# Fitting an antibody to the helices and strand of ParE

A phenylalanine on a helix of ParE, a plasmid stabilization system protein from Acidaminobacter, meets two tyrosines of an antibody Fv. The surrounding site combines hydrophobic side chains, acidic residues and a short strand. All structures and binding outcomes here are computed, not measured.

Target: MDNTFTIEYLPLAEEDIKTIFDYIRIDDPNTAVKILDQFDKKIDLLTNFPYMGAVPRDPYIAQMKYRFLVVETFLVFYVVMEELNKVEIRRVFNSKQKYDAFL

Starting antibody: VH: EVQLQQSGAELVRAGSSVKMSCKASGYTFTNKAINWVKQRPGQGLEWIGYIRPSSGETKYNEKFKGKTTLTVDKSSSTAYMQLRSLTSEDSAVYFCARSLRRILLSPFDYWGQGTTLTVSS VL: DIQMTQTTSSLSASLGDRVTISCRASQDIDNYLNWYQQKPDGTVKLLIYYASILQSGVPSRFSGSGSGTDYSLTISNLEQEDIATYFCQQTEELPLTFGGGTKLEIK

Numbering is sequential along each chain. Antibody residues are marked heavy or light; the rest belong to the target.

## The heavy loops and the acidic surface

What does heavy R52K + heavy R101S do?

Predicted affinity is about unchanged, so the starting design remains the current lead. Heavy Lys52 preserves the salt bridge to Glu14. Heavy Ser101 gives up the bridge to Asp37 but still touches Leu36 and hydrogen-bonds to Asp40, which may compensate.

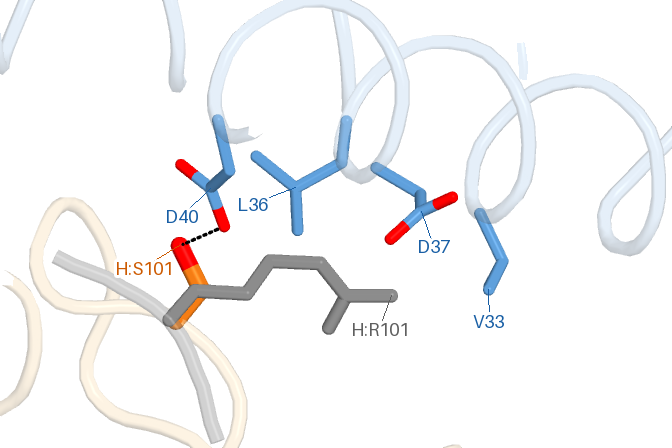
Heavy R101S, with the old side chain gray, the new one orange and target Val33, Leu36, Asp37 and Asp40 blue. In every panel, a dashed line is a polar contact in that particular model; the description keeps to bonds found in a majority of the models.

How does heavy N31R + heavy L100S fare?

It is predicted to be tolerated, and is not kept. Heavy Arg31 stays against Asp44 and adds a hydrogen bond to Thr47. Meanwhile Asp40 loses its glancing contact with heavy Leu100 and its salt bridge to heavy Lys32.

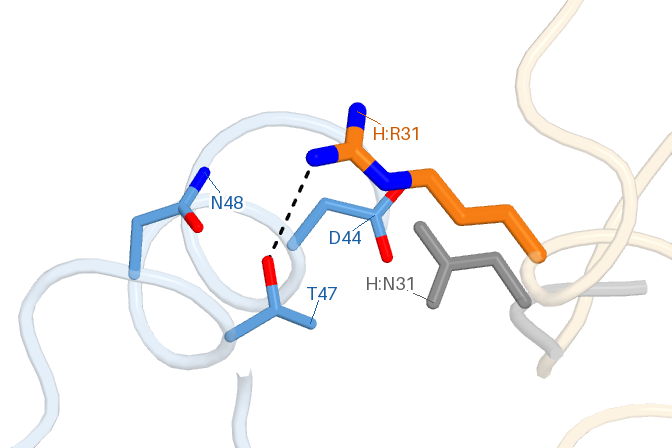
Heavy N31R beside target Asp44, Thr47 and Asn48.

What about heavy K32R + light N31G?

Predicted affinity is higher, and this variant becomes the current lead. Heavy Arg32 pairs with Asp44 where the lysine paired with Asp40, which now bridges to heavy Arg101. Heavy Arg102 also reaches Ile43. Better charge pairing is a plausible cause, although light Gly31, newly grazing Arg25, may contribute.

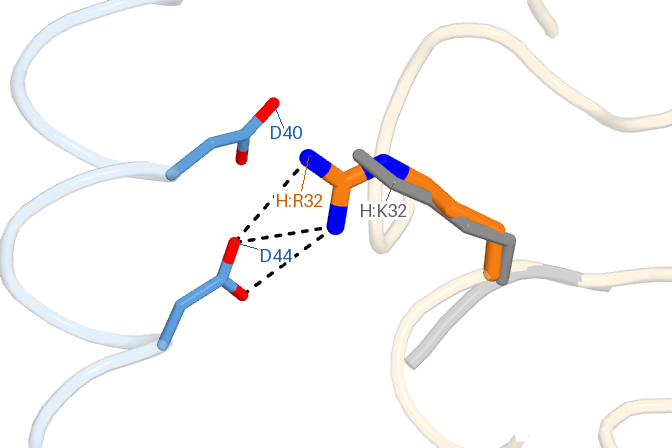
Heavy K32R near target Asp40 and Asp44.

Where does heavy S54E + heavy R101K land?

It scores below the current lead. Heavy Lys101 retains the bridge to Asp37 but not Asp40. Heavy Glu54 presses against Thr6 and Glu8, which the serine only brushed, possibly bringing like charges too close.

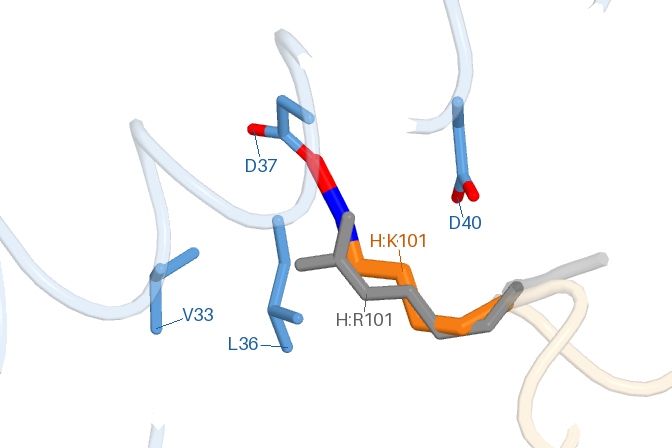
Heavy R101K with target Leu36, Asp37 and Asp40.

## The hydrophobic surface and its rim

What follows from heavy S55Q + light I53Q?

The variant scores about level with the current lead, which stays. Heavy Gln55 makes fuller contact with Glu8. Light Gln53 keeps Val33 and trades packing against Pro29 and Asn30 for a hydrogen bond to Asn30, apparently an even exchange.

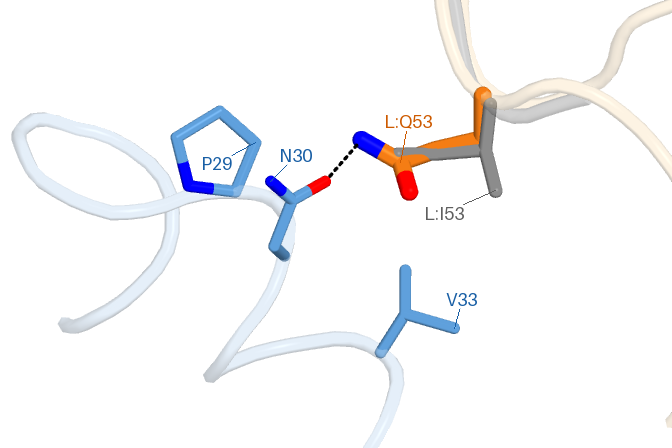
Light I53Q beside target Pro29, Asn30 and Val33.

How does heavy R101P + heavy R102Q compare?

The pair is predicted to be tolerated, but is not adopted. Salt bridges to Asp37, Asp40 and Asp44 vanish. Both new residues meet Tyr9, heavy Ile103 loses its packing, and heavy Leu105 gains Lys18 and Leu36. A different seating of the loop may offset the losses.

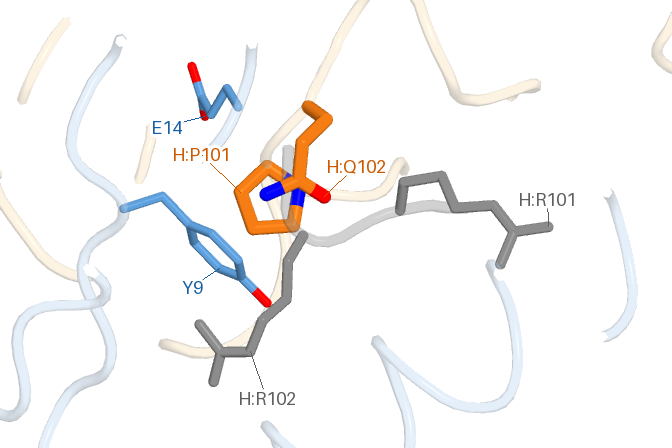
Heavy R101P + heavy R102Q near target Tyr9 and Glu14, with the old binder overlaid on the new pose.

What happens with heavy L104V + light Y50E?

Predicted affinity is lower. The shorter heavy Val104 loses Lys18 and Leu36, while light Glu50 keeps Phe21 but loses Val33. A carboxylate probably suits this nonpolar patch less than an aromatic ring does, though either replacement could be responsible.

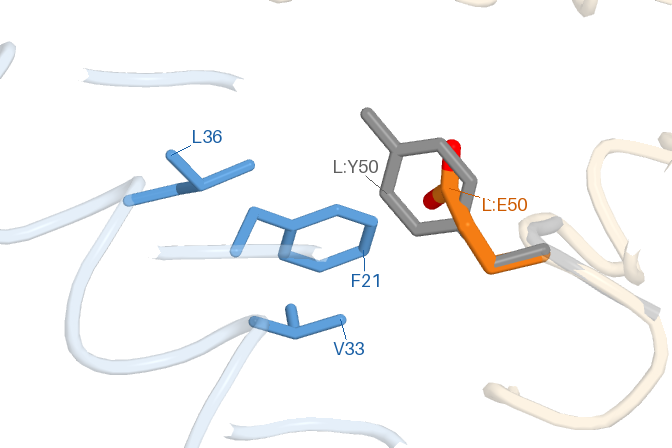
Light Y50E with target Phe21, Val33 and Leu36.

And heavy N31D + heavy L104H?

Predicted affinity hardly moves, and the current lead stands. Heavy Asp31 puts a negative charge near Asp44. Heavy His104 exchanges packing on Lys18 and Leu36 for hydrogen bonds to Glu14, perhaps compensating as valine could not.

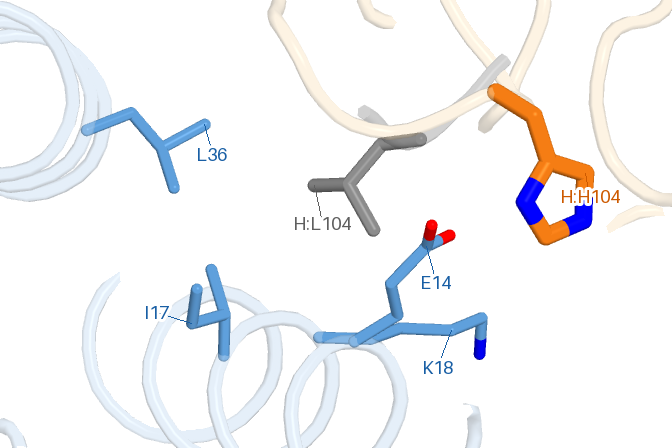
Heavy L104H among target Glu14, Ile17, Lys18 and Leu36.

## Between the strand and the helices

What is the effect of heavy R32G + heavy R101L?

It is predicted to be severely damaging. Heavy Gly32 loses the bridge to Asp44, as does the unchanged heavy Arg102. Heavy Leu101 rests against Asp40 without the former bridges to it and Asp37. Removing two positive charges probably leaves this acidic stretch poorly matched.

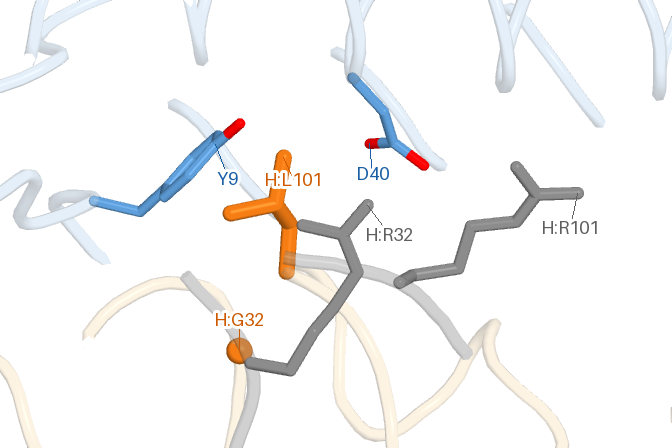
Heavy R32G + heavy R101L with target Tyr9 and Asp40, the old binder overlaid on the new pose.

How does heavy S55Y + heavy R102M turn out?

The pair is predicted to be advantageous and is carried forward. Heavy Tyr55 lies against Glu8. Heavy Met102 keeps only Tyr9 among the arginine's partners, losing even the Asp44 bridge. New hydrogen bonds to the target backbone, from heavy Ser54 to Ile7 and heavy Arg101 to Leu36, may explain the gain.

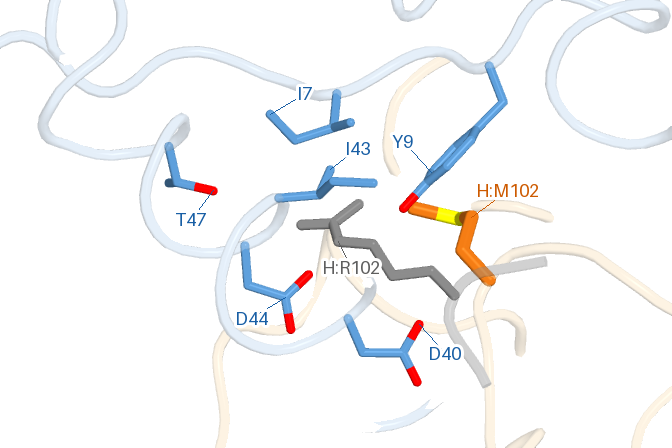
Heavy R102M among target Ile7, Tyr9, Asp40, Ile43 and Asp44.

What does heavy I103W + light Y32Q bring?

This variant scores below the current lead. Heavy Trp103 extends to Leu36 and hydrogen-bonds to Tyr9 and Asp40, but its neighbours lose contacts, suggesting crowding. Light Gln32 only skims Phe21 and Arg25, where the tyrosine packed, and lacks its hydrogen bond to Asp22.

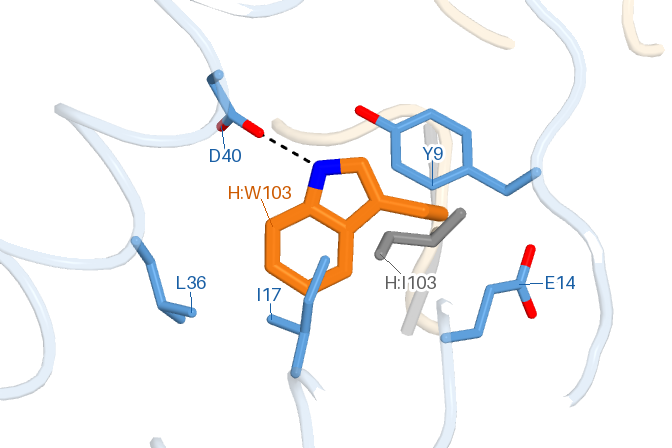
Heavy I103W among target Tyr9, Glu14, Ile17, Leu36 and Asp40.

What about heavy Y55S + heavy I103V?

It scores above the current lead and takes its place. The restored heavy Ser55 just grazes Glu8, and heavy Val103 keeps Tyr9 and Glu14 while releasing Ile17. Heavy Met102 gains Ile7 and Asp40, and heavy Asn31 hydrogen-bonds to Asp44, though heavy Arg32 and heavy Arg52 lose their salt bridges. The smaller valine may let the methionine settle in.

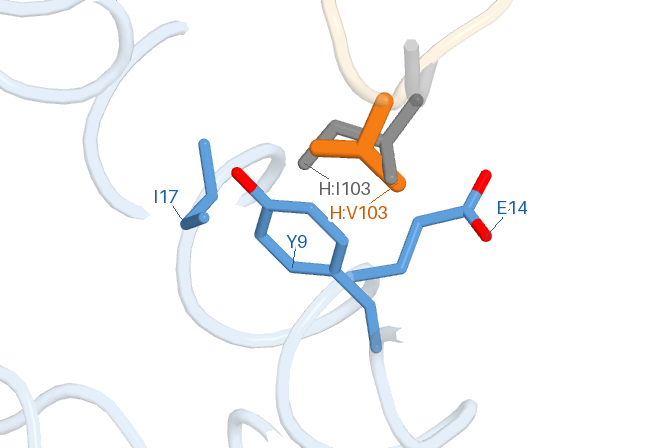
Heavy I103V beside target Tyr9, Glu14 and Ile17.

## The strand edge and the helical flanks

Where does heavy S54T + light Y32F stand?

Its predicted affinity is lower. Light Phe32 still covers Phe21 and Arg25 but has no hydroxyl for Asp22. Heavy Thr54 remains marginal at the strand, and heavy Met102 loses Ile7, Asp40 and Ile43. These losses seem to outweigh the returning bridges to Asp44 and Glu14.

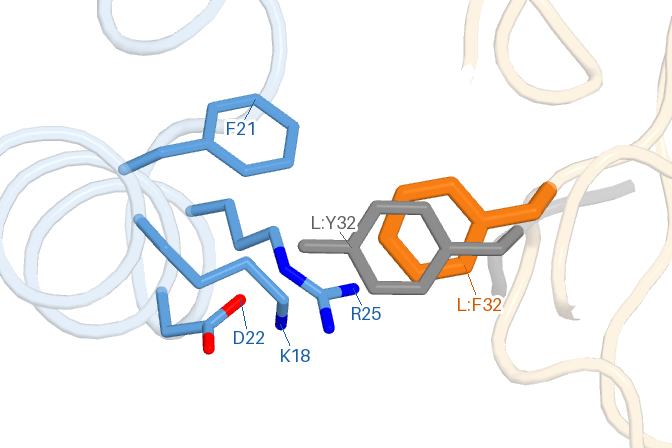
Light Y32F with target Lys18, Phe21, Asp22 and Arg25.

How does heavy S54K + light I53V fare?

The combination is predicted to be damaging. Heavy Lys54 leans on Ile7 and Glu8, while light Val53 keeps Pro29 and Val33 but loses Asn30. Extra bulk at the strand or reduced packing at the helix could account for this.

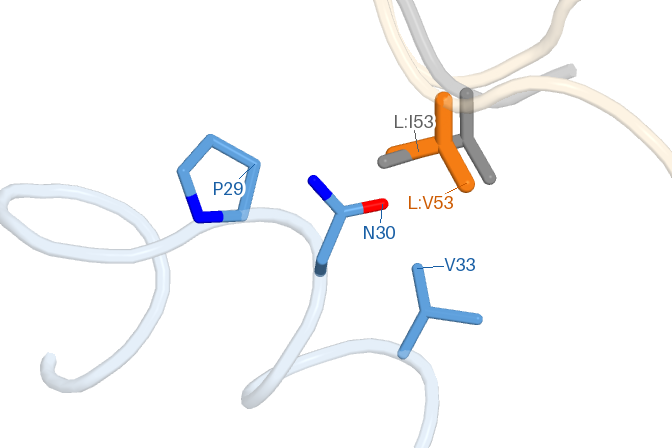
Light I53V near target Pro29, Asn30 and Val33.

What comes of heavy R101H + heavy M102Q?

Predicted affinity falls below that of the current lead. Heavy His101 offers a hydrogen bond to Asp40 in place of the arginine's salt bridges. Heavy Gln102 retains Tyr9 but gives up Ile7, Asp40, Ile43 and Asp44, suggesting that an amide fits this partly nonpolar spot less well than methionine.

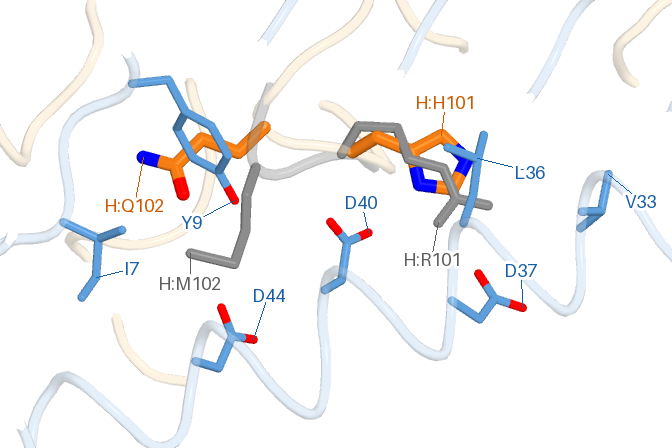
Heavy R101H + heavy M102Q with target Ile7, Tyr9, Leu36, Asp37 and Asp40.

And heavy L100K + light S52R?

The variant scores about the same and is set aside. Heavy Lys100 only brushes Asp40, like the leucine before it, and light position 52 has no lasting contact either way. The added charges seem to find no partners.

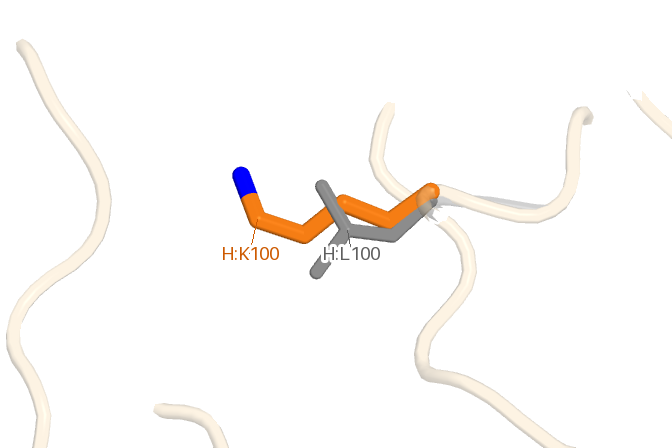
Heavy L100K, with no target residue close enough to draw.

What does heavy S54I + light D30Q do?

Predicted affinity is much lower. Heavy Ile54 sets a branched side chain against Thr6, Ile7 and Glu8, where serine made little contact. Light Gln30 removes a like-charge approach to Asp22 and keeps the backbone hydrogen bond with Arg25, but forfeits the salt bridge to it. Crowding and lost charge pairing may both matter.

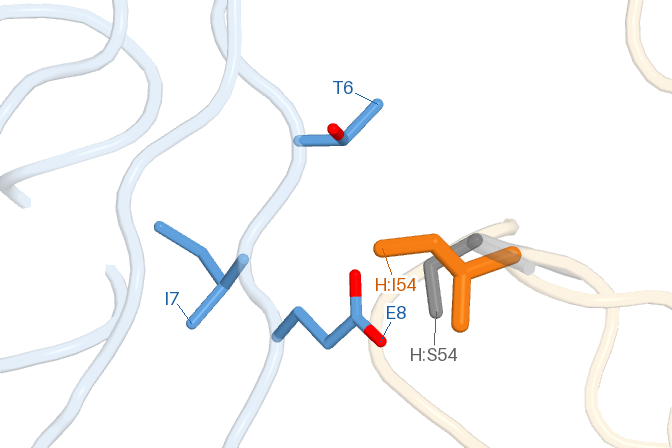
Heavy S54I beside target Thr6, Ile7 and Glu8.

How does heavy N31G + light S52I compare?

It is predicted to be tolerated, leaving the current lead in place. Heavy Gly31 loses the hydrogen bonds to Asp44 and Thr47. Heavy Thr28 takes up Asp44 and light Ile52 newly reaches Pro29, which may balance the loss.

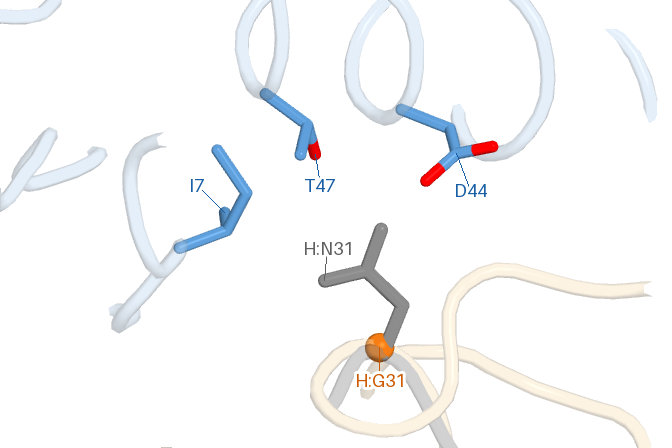
Heavy N31G with target Ile7, Asp44 and Thr47.

## What ParE wants from a binder

The best design carries heavy K32R + heavy R102M + heavy I103V + light N31G. It scores far above the start, and its interface is confidently predicted.

Final antibody: VH: EVQLQQSGAELVRAGSSVKMSCKASGYTFTNRAINWVKQRPGQGLEWIGYIRPSSGETKYNEKFKGKTTLTVDKSSSTAYMQLRSLTSEDSAVYFCARSLRMVLLSPFDYWGQGTTLTVSS VL: DIQMTQTTSSLSASLGDRVTISCRASQDIDGYLNWYQQKPDGTVKLLIYYASILQSGVPSRFSGSGSGTDYSLTISNLEQEDIATYFCQQTEELPLTFGGGTKLEIK

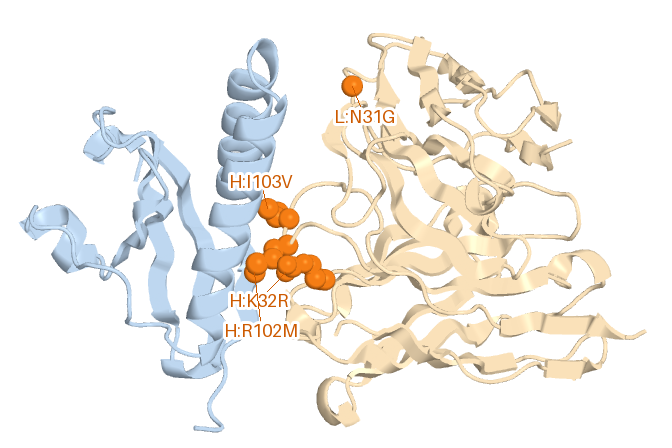
The final complex, with the target pale blue, the binder pale orange and side chains that differ from the start as orange spheres.

At the centre, the predictions favor heavy Arg101 pairing with Asp37 and Asp40, followed by moderately sized hydrophobic residues. Flexible heavy Met102 spans Ile7, Tyr9 and Ile43, compact heavy Val103 meets Tyr9 and Glu14, and heavy Leu104 reaches Lys18 and Leu36. Beside the strand they favor small heavy Ser54, since every variant that enlarges it scores lower.

On the light chain, they favor aromatic rings around Phe21: light Tyr50, which also covers Val33, and light Tyr32, whose hydroxyl reaches Asp22. Acidic light Asp30 complements Arg25, and light Ile53 covers Pro29, Asn30 and Val33. Heavy positions 31, 55 and 100 and light position 52 appear permissive.

The predictions argue against bulk at heavy 54 or 103, against replacing those tyrosines or light Asp30, and against removing positive charge from heavy 32 and 101 together. Losing heavy Arg101 is tolerated in some settings, possibly where other contacts compensate. Because every variant pairs two replacements, each preference for a single position remains an inference.